# Reshaping a minibinder for a Sphingomonadaceae response regulator

The target is a two-component system response regulator from Sphingomonadaceae, or possibly one domain of it: MRRGGTVTTAKSIAIVDDDRLIRSSAASLMRSFGIAASTFESAEAFLAADAKEFACIISDVQMGGMSGLDLQDELNRRRISTPLILITAYPTDRLKDRALAGGARYFLEKPWSVDDLLVCLEEIMGPLS

The starting design is a 63-residue minibinder: MNYRIKERRLPRNAVFAYIEDDDGDTYFLYAADEDEAISPADKERLRRRQVSLYLEAKARRQQ

Computed backbone of the complex, before any changes:
């Protein structure tokens, strides 16, 4: 028992969504996978924190105030390369093309597949076990 | 279009609910744990919302 080298990441993920129930529910799910999560009710609130402290940002696209695409643009302007996953209930090809062209690591539809999200997170953060 | 709603209990009073469809895929509905409890009313709100989004997504993919 034991060993091996354990890669322990100190970084958490950030969850940005203006629906309180979705934020808390997603954070609970991440904790069940052993992933620490910080939640933010808006893109503005997230930008007030230090984005580089997170391993990944999971953001809704449609939010009051700044959208997830506005958040993406601001991260690019600040030259912050933290991986971004954009999630939307209303996907269109135009929206997906804009998200990916802007550098989003993944673009997912709501409700997201649990397995797909875990695969995305493993590709970004390494094995989650 | 057939699907089932399932809820799984996890250690320390955590719960995880999801849609399982005929293709075997699972889609997130809600989760809760000791740090973030969820009331029965909030479970129902999330269930209705997430199922509605699931049905809309399936309809788009079939067109």

The site spans a helical stretch of the target from Arg20 to Phe33, the neighboring Asp19, a segment from Glu109 to Asp115, and loop residues Ala89 and Pro91. The binder's third strand forms backbone hydrogen bonds with target Trp112 and Val114. The loop after that strand lies beside target Ser24, Ser28 and Arg31, and the binder's helix runs from target Leu21 toward Glu109.

All structures and binding outcomes here are computed, and none has been measured. Each trial makes one substitution in the parent, meaning the best design so far.

## 1. Valine in place of Leu46

With valine in place of Leu46 in the binder's helix, the prediction is about level with the parent. Like leucine, the shorter valine rests against target Leu21 and Ile22, and binder Ile38 and Gln50 now touch that hydrophobic patch too. Binder Asp35 loses its salt bridge to target Arg31, with no evident net cost. The parent stays as it is.

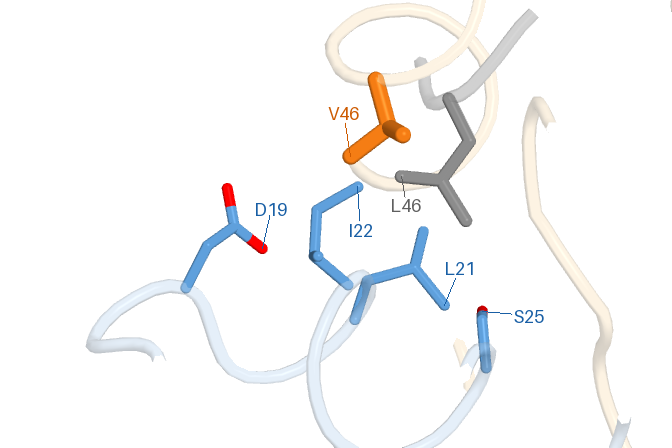
Valine in place of binder Leu46 near target Leu21 and Ile22, with the old side chain gray, the new one orange and target residues blue. Dashes in these pictures mark polar contacts in a single prediction; only those that persist from model to model count as bonds in the text.

## 2. Glutamine in place of Ala31

Glutamine in place of Ala31, on the binder's third strand, leaves the prediction essentially unchanged. Alanine sits against target Ser28 and Leu29, with its backbone hydrogen-bonded to target Ser25. Glutamine preserves all this and adds hydrogen bonds to target Ser28 and Ser32. These may do little more than replace bonds to water, and the Asp35 salt bridge to the target is lost as well. Alanine stays.

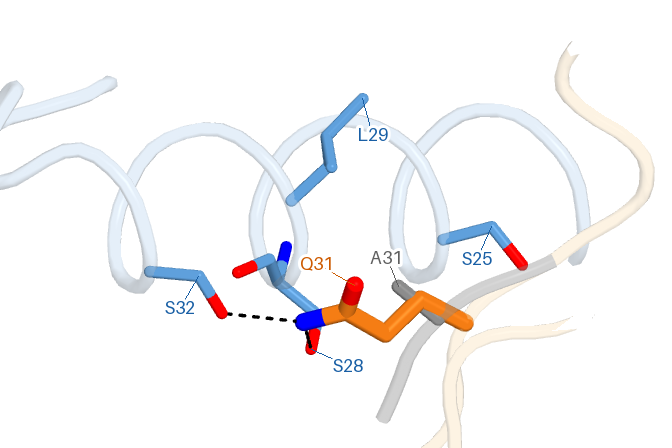
Glutamine in place of binder Ala31, with target Ser25, Ser28, Leu29 and Ser32.

## 3. Tyrosine in place of Phe28

The design with tyrosine in place of Phe28 comes out behind in the prediction. This binder strand residue nestles among target Ser25, Ala26, Leu29 and Trp112. Tyrosine keeps the backbone bond to Trp112 and adds hydrogen bonds to Ser25 and the Ala26 backbone, but loses the nonpolar contact with Ala26. The likely reading is that a hydroxyl is costly to bury here, even with partners available. Phenylalanine is retained.

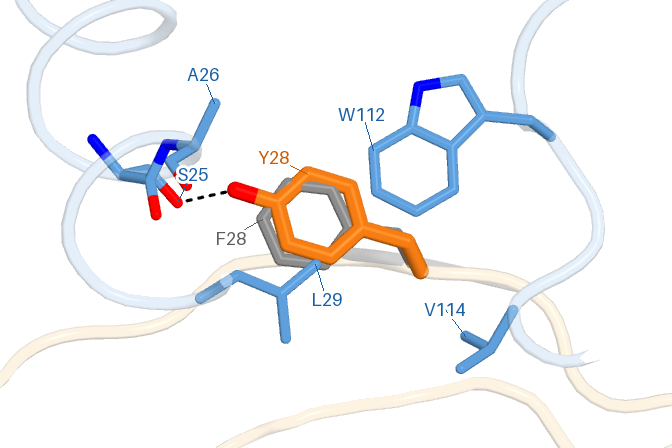
Tyrosine in place of binder Phe28, among target Ser25, Ala26, Leu29 and Trp112.

## 4. Alanine in place of Leu10

Alanine in place of Leu10 makes no real difference to the prediction. Leucine, on the binder's first strand, only grazes target Ser32, and alanine has no lasting contact with the target. Binder Asp33 also drops its hydrogen bond to target Ser28. So peripheral a leucine probably has little to lose, and the parent is kept.

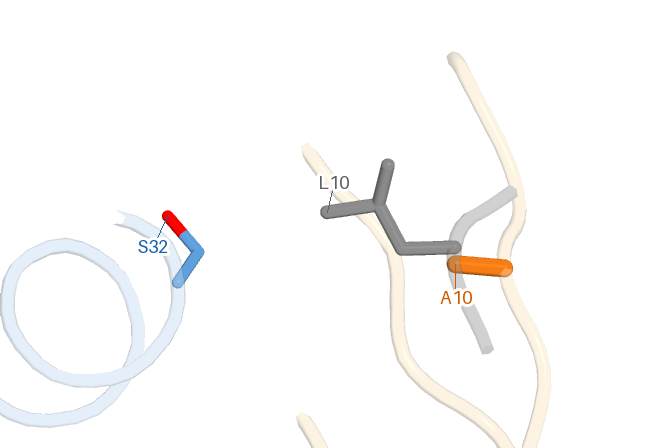
Alanine in place of binder Leu10, beside target Ser32.

## 5. Glutamine in place of Ala32

Putting glutamine in place of the binder's Ala32 gives a predicted tie. Both residues merely brush target Ser28, and no other contact changes. The longer side chain presumably extends into solvent, where an amide is comfortable but adds nothing to the interface. It is not adopted.

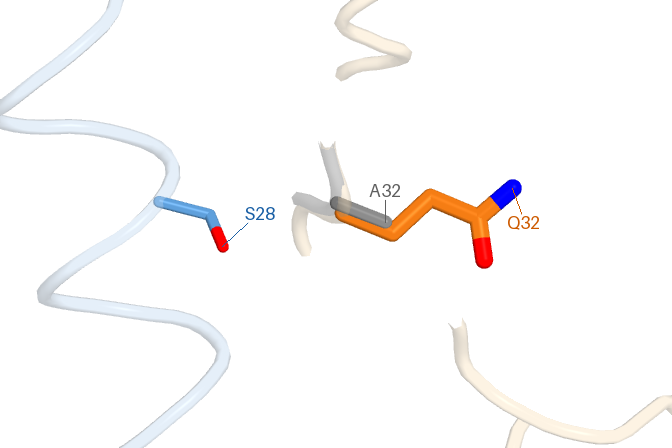
Glutamine in place of binder Ala32, beside target Ser28.

## 6. Methionine in place of Leu53

Methionine in place of Leu53 finishes about even in the prediction. From the binder's helix, leucine touches target Ala89 and Lys110, while methionine keeps only Lys110. Binder Arg60 loses contact with target Pro91, but binder Arg49 no longer sits close to the like charge of Lys110. These shifts may cancel, or may each be minor. Leu53 remains.

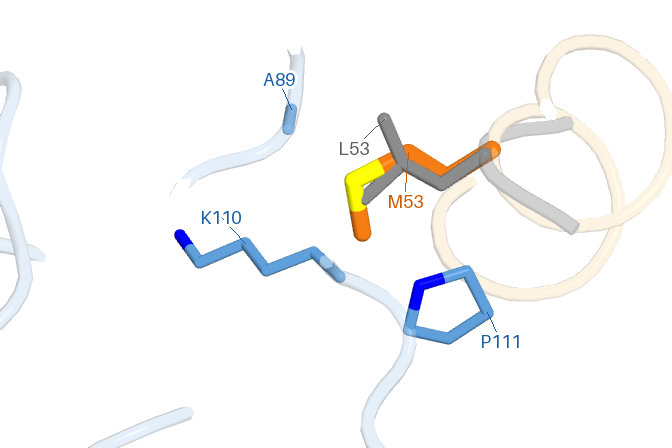
Methionine in place of binder Leu53, with target Ala89, Lys110 and Pro111.

## 7. Isoleucine in place of Asp42

Isoleucine in place of Asp42 falls behind the parent in the prediction. The aspartate, early in the binder's helix, forms a salt bridge with target Arg20 and touches target Leu21. Isoleucine keeps the Leu21 contact but cannot pair with arginine, and binder Asp33, Asp35 and Glu36 each lose a contact too. An acid seems better suited to this charged rim than extra hydrocarbon, so Asp42 stays.

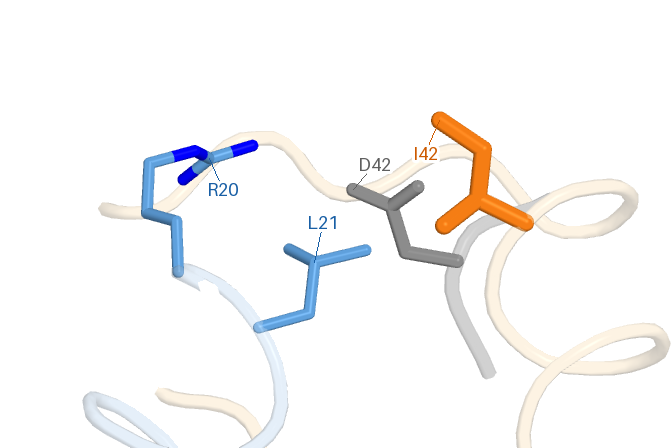
Isoleucine in place of binder Asp42, with target Arg20 and Leu21.

## 8. Isoleucine in place of Ala31

With isoleucine in place of the binder's Ala31, the design comes out behind in the prediction. It keeps alanine's contacts and also presses against target Ser25. However, binder Phe16 loses target Val114, and binder Asp33 loses its salt bridge to target Arg31. Since the flexible, polar glutamine is tolerated, the trouble is probably nonpolar bulk that branches close to the backbone, rather than size alone. The parent is unchanged.

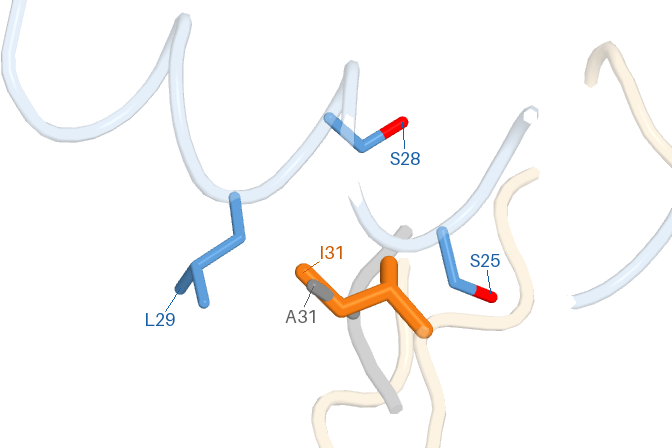
Isoleucine in place of binder Ala31, with target Ser25, Ser28 and Leu29.

## 9. Threonine in place of Phe28

Threonine in place of the binder's Phe28 trails the parent in the prediction. It still touches target Trp112 and keeps the backbone hydrogen bond, but no longer reaches target Ser25, Ala26 or Leu29. Together with the tyrosine result, this suggests that the pocket needs a side chain both large enough to fill it and nonpolar. Phe28 is kept.

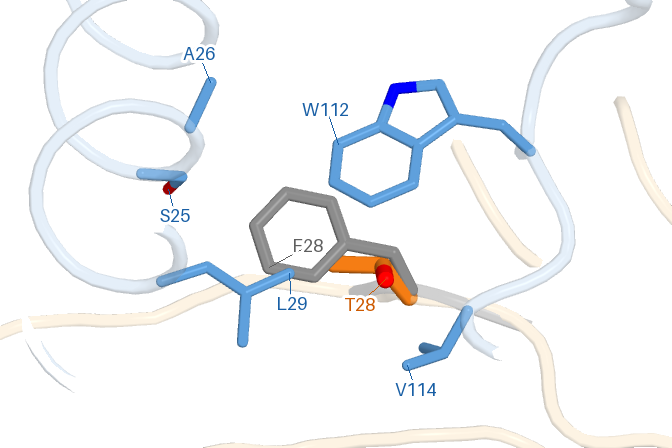
Threonine in place of binder Phe28, with target Ser25, Ala26, Leu29 and Trp112.

## 10. Tryptophan in place of Leu46

Tryptophan in place of Leu46 comes out far behind in the prediction. It touches target Leu21 and Ile22, just as leucine does, while binder Asp33, Asp35 and Glu36 each lose a contact along the target helix. The same losses accompany a milder setback in trial 7, so they hardly explain the size of this one. The indole may simply be too bulky for the space. It is discarded.

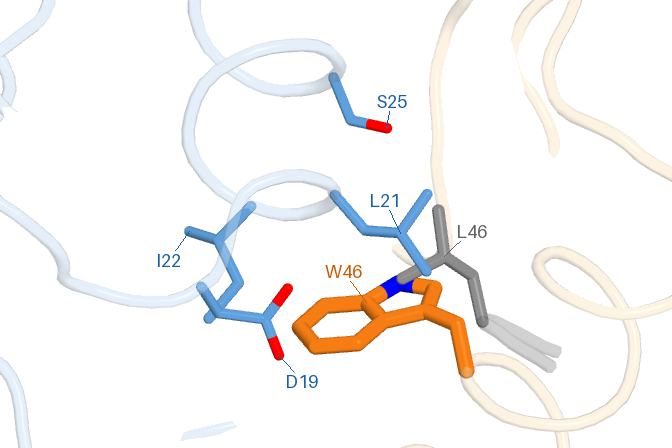
Tryptophan in place of binder Leu46, near target Leu21 and Ile22.

## 11. Glutamine in place of Leu53

The prediction hardly moves with glutamine in place of the binder's Leu53. Like methionine, glutamine stays against target Lys110 and gives up target Ala89, and binder Arg49 again moves clear of the lysine's charge. With polar and nonpolar replacements both tolerated, the Ala89 contact looks dispensable. The parent keeps its leucine.

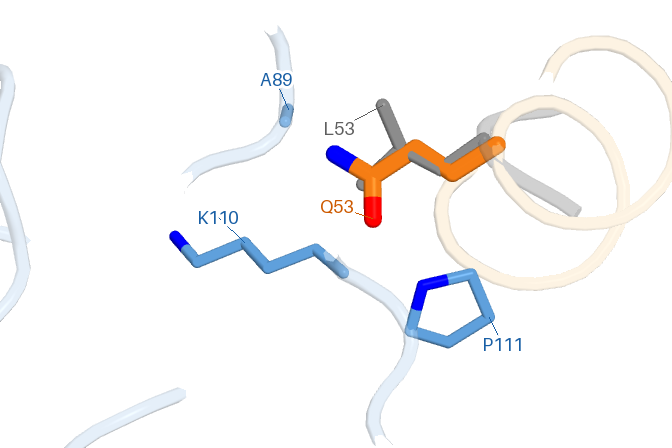
Glutamine in place of binder Leu53, with target Ala89, Lys110 and Pro111.

## 12. Serine in place of Leu10

Serine in place of the binder's Leu10 is on a par with the parent in the prediction. The faint contact with target Ser32 disappears, and nothing else changes. This agrees with the alanine result: in this parent, the position seems to contribute little. Serine is not carried forward.

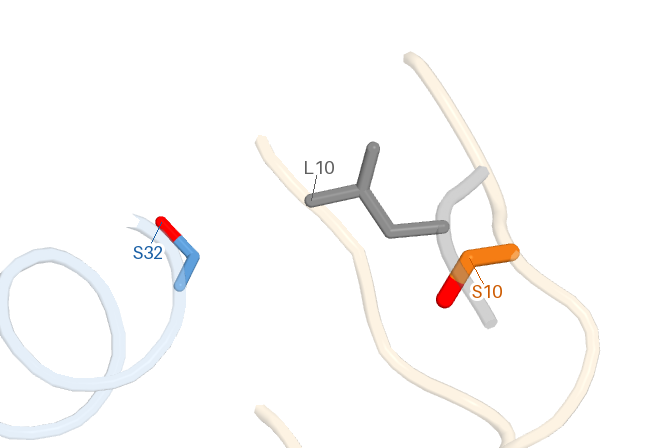
Serine in place of binder Leu10, beside target Ser32.

## 13. Proline in place of Ala57

Proline in place of Ala57 lands far behind in the prediction. Alanine makes only light contact with target Glu109 and Lys110, and the variant cannot be placed reliably on the target, so its contacts are unknown. Proline lacks the backbone NH that a helix needs for hydrogen bonding. It probably distorts the stretch of binder helix carrying Leu53, Tyr54, Arg60 and Arg61, all of which meet the target. Ala57 stays.

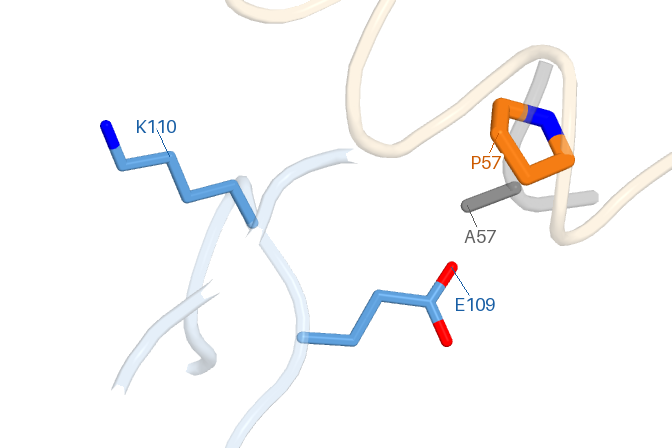
Proline in place of binder Ala57, with the variant laid onto the parent's pose near target Glu109 and Lys110.

## 14. Serine in place of Leu46

Serine in place of the binder's Leu46 holds roughly level in the prediction. It keeps target Leu21 but not Ile22, and binder Ile38 comes into contact with Leu21, as it does with valine. Even a small polar residue is therefore tolerated, which suggests that avoiding bulk matters more here than being hydrophobic. The parent is still the starting design.

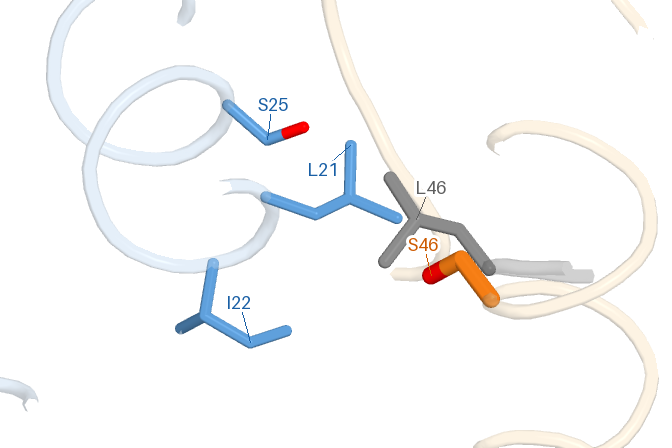
Serine in place of binder Leu46, with target Leu21, Ile22 and Ser25.

## 15. Tryptophan in place of Glu36

Tryptophan in place of Glu36, in the binder's loop, comes out ahead in the prediction. Glutamate touches only target Ser24 and has no salt bridge to the target. The indole spreads across target Leu21, Ser24 and Ser25, and binder Asp35 now also leans against target Arg31. Covering more of the target helix with a broad ring, particularly the hydrophobic Leu21, plausibly accounts for the gain. This design becomes the parent.

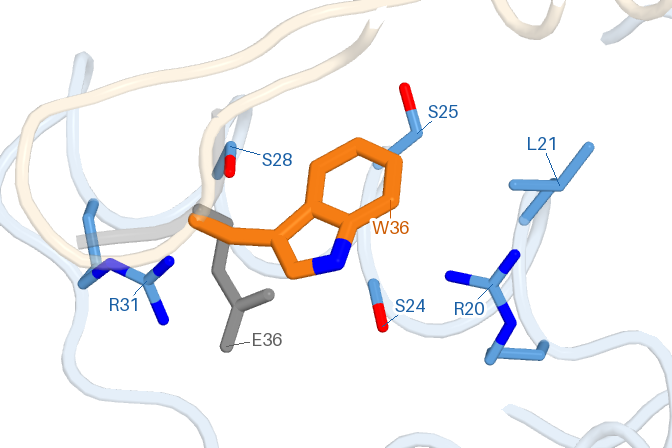
Tryptophan in place of binder Glu36, with target Leu21, Ser24, Ser25 and Arg31.

## 16. Phenylalanine in place of Leu46

Phenylalanine in place of Leu46 drops far behind the new parent in the prediction. The ring retains leucine's contacts with target Leu21 and Ile22, but binder Trp36 and Asp42 both lose Leu21, and binder Phe28 loses target Ala26. New contacts from binder Leu10, Arg12 and Ile38 do not make up for this. Both aromatics tried here fare badly while smaller residues are tolerated, which points to crowding. Leu46 is retained.

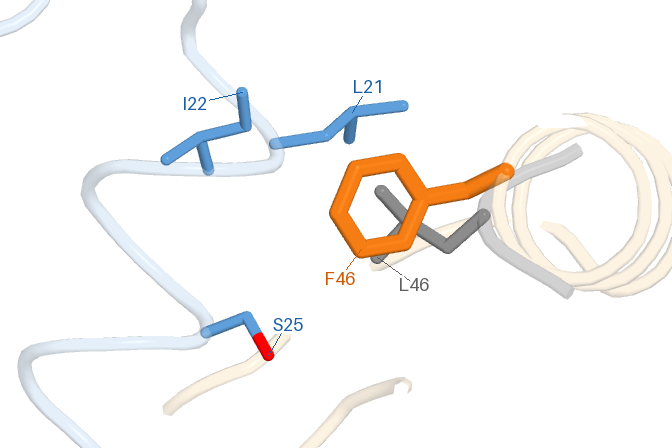
Phenylalanine in place of binder Leu46, with target Leu21, Ile22 and Ser25.

## 17. Phenylalanine in place of Gln50

With phenylalanine in place of Gln50, the design moves ahead in the prediction. Glutamine, one turn along the binder's helix from Leu46, only skims target Ile22 and Pro111. The ring settles against both and against target Lys110, apparently filling a space lined by isoleucine, proline and the lysine's hydrocarbon stem. Binder Arg45 also regains the salt bridge to target Asp19 seen in the starting design, and binder Arg49 moves clear of Lys110. Phe50 joins Trp36 in the parent.

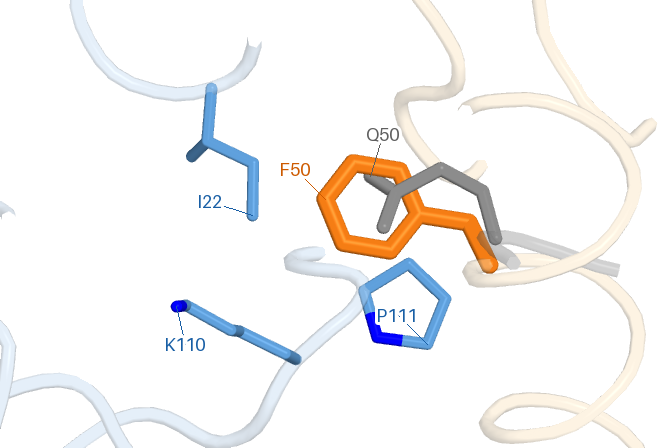
Phenylalanine in place of binder Gln50, with target Ile22, Lys110 and Pro111.

## 18. Leucine in place of Phe16

Leucine in place of Phe16, on the binder's second strand, comes out ahead in the prediction. Phenylalanine touches target Leu29 and Val114, whereas leucine keeps only Val114. Meanwhile, binder Leu10 and Arg12 close in on target Ser32, with Arg12 hydrogen-bonding to its backbone. The smaller side chain may let this edge of the binder sit closer, so the gain is likely indirect. Leu16 is carried forward.

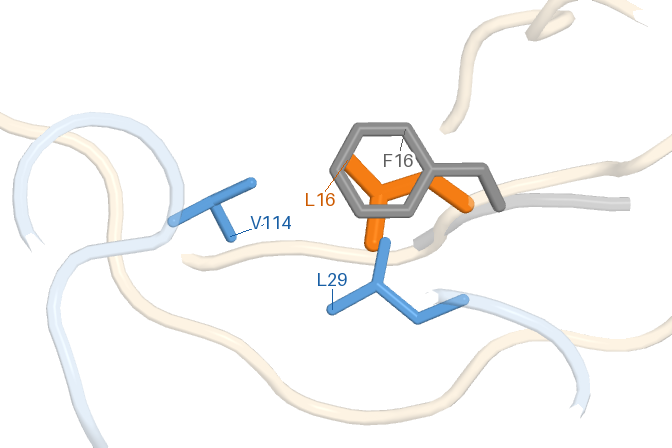
Leucine in place of binder Phe16, with target Leu29 and Val114.

## 19. Glutamate in place of Trp36

Glutamate in place of the binder's Trp36 slips behind in the prediction. Restoring the original residue exchanges the ring's coverage of target Leu21, Ser24 and Ser25 for a hydrogen bond to Ser24. This mirrors trial 15 and indicates that tryptophan still helps with Phe50 and Leu16 present. Trp36 stays.

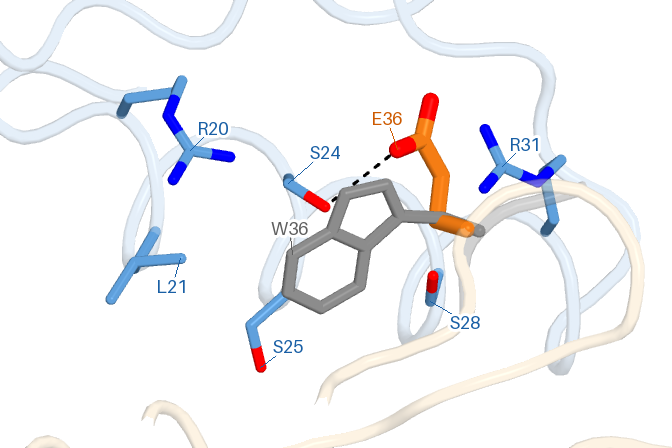
Glutamate in place of binder Trp36, with target Leu21, Ser24 and Ser25.

## What the predictions favor

The best design carries Leu16, Trp36 and Phe50. It comes out far ahead of the starting design in the prediction, with a confidently modelled interface.

Its sequence is: MNYRIKERRLPRNAVLAYIEDDDGDTYFLYAADEDWAISPADKERLRRRFVSLYLEAKARRQQ

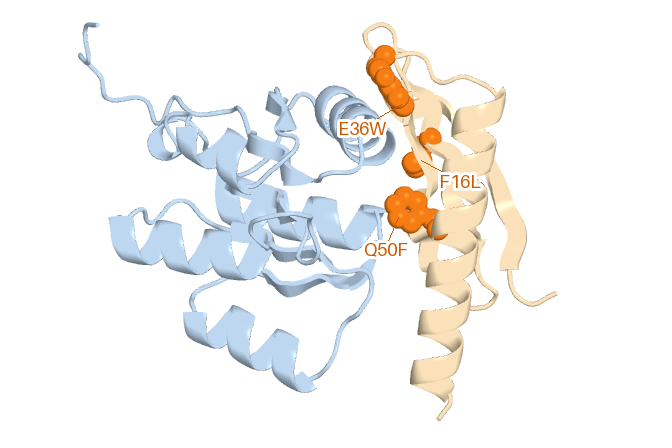
The whole final complex, with the target pale blue, the binder pale orange and the side chains that differ from the start as orange spheres.

The predictions favor a binder that pairs its strand with target Trp112 and Val114 and places aromatic rings selectively. Binder position 28 does best with phenylalanine, among target Ser25, Leu29 and Trp112. Position 36 favors tryptophan over target Leu21, Ser24 and Ser25, and position 50 favors phenylalanine against target Ile22, Lys110 and Pro111. At position 16, beside target Val114, leucine is preferred to phenylalanine.

Around this core, the model pairs binder Asp33 and Asp35 with target Arg31, binder Arg45 and Arg49 with target Asp19, and binder Arg60 and Arg61 with target Glu109, though no trial tests these residues directly. Aspartate is favored over isoleucine at binder position 42, even though its salt bridge to target Arg20 is absent from the final model. Binder positions 10, 32 and 53 tolerate the replacements tried in the starting design.

On the binder, the predictions argue against aromatic bulk at 46, tyrosine or threonine at 28, isoleucine at 31 and proline at 57. Extra hydrogen bonds alone bring no predicted gain at 28 or 31. What appears to count is covering the target's nonpolar surfaces without crowding the neighboring contacts.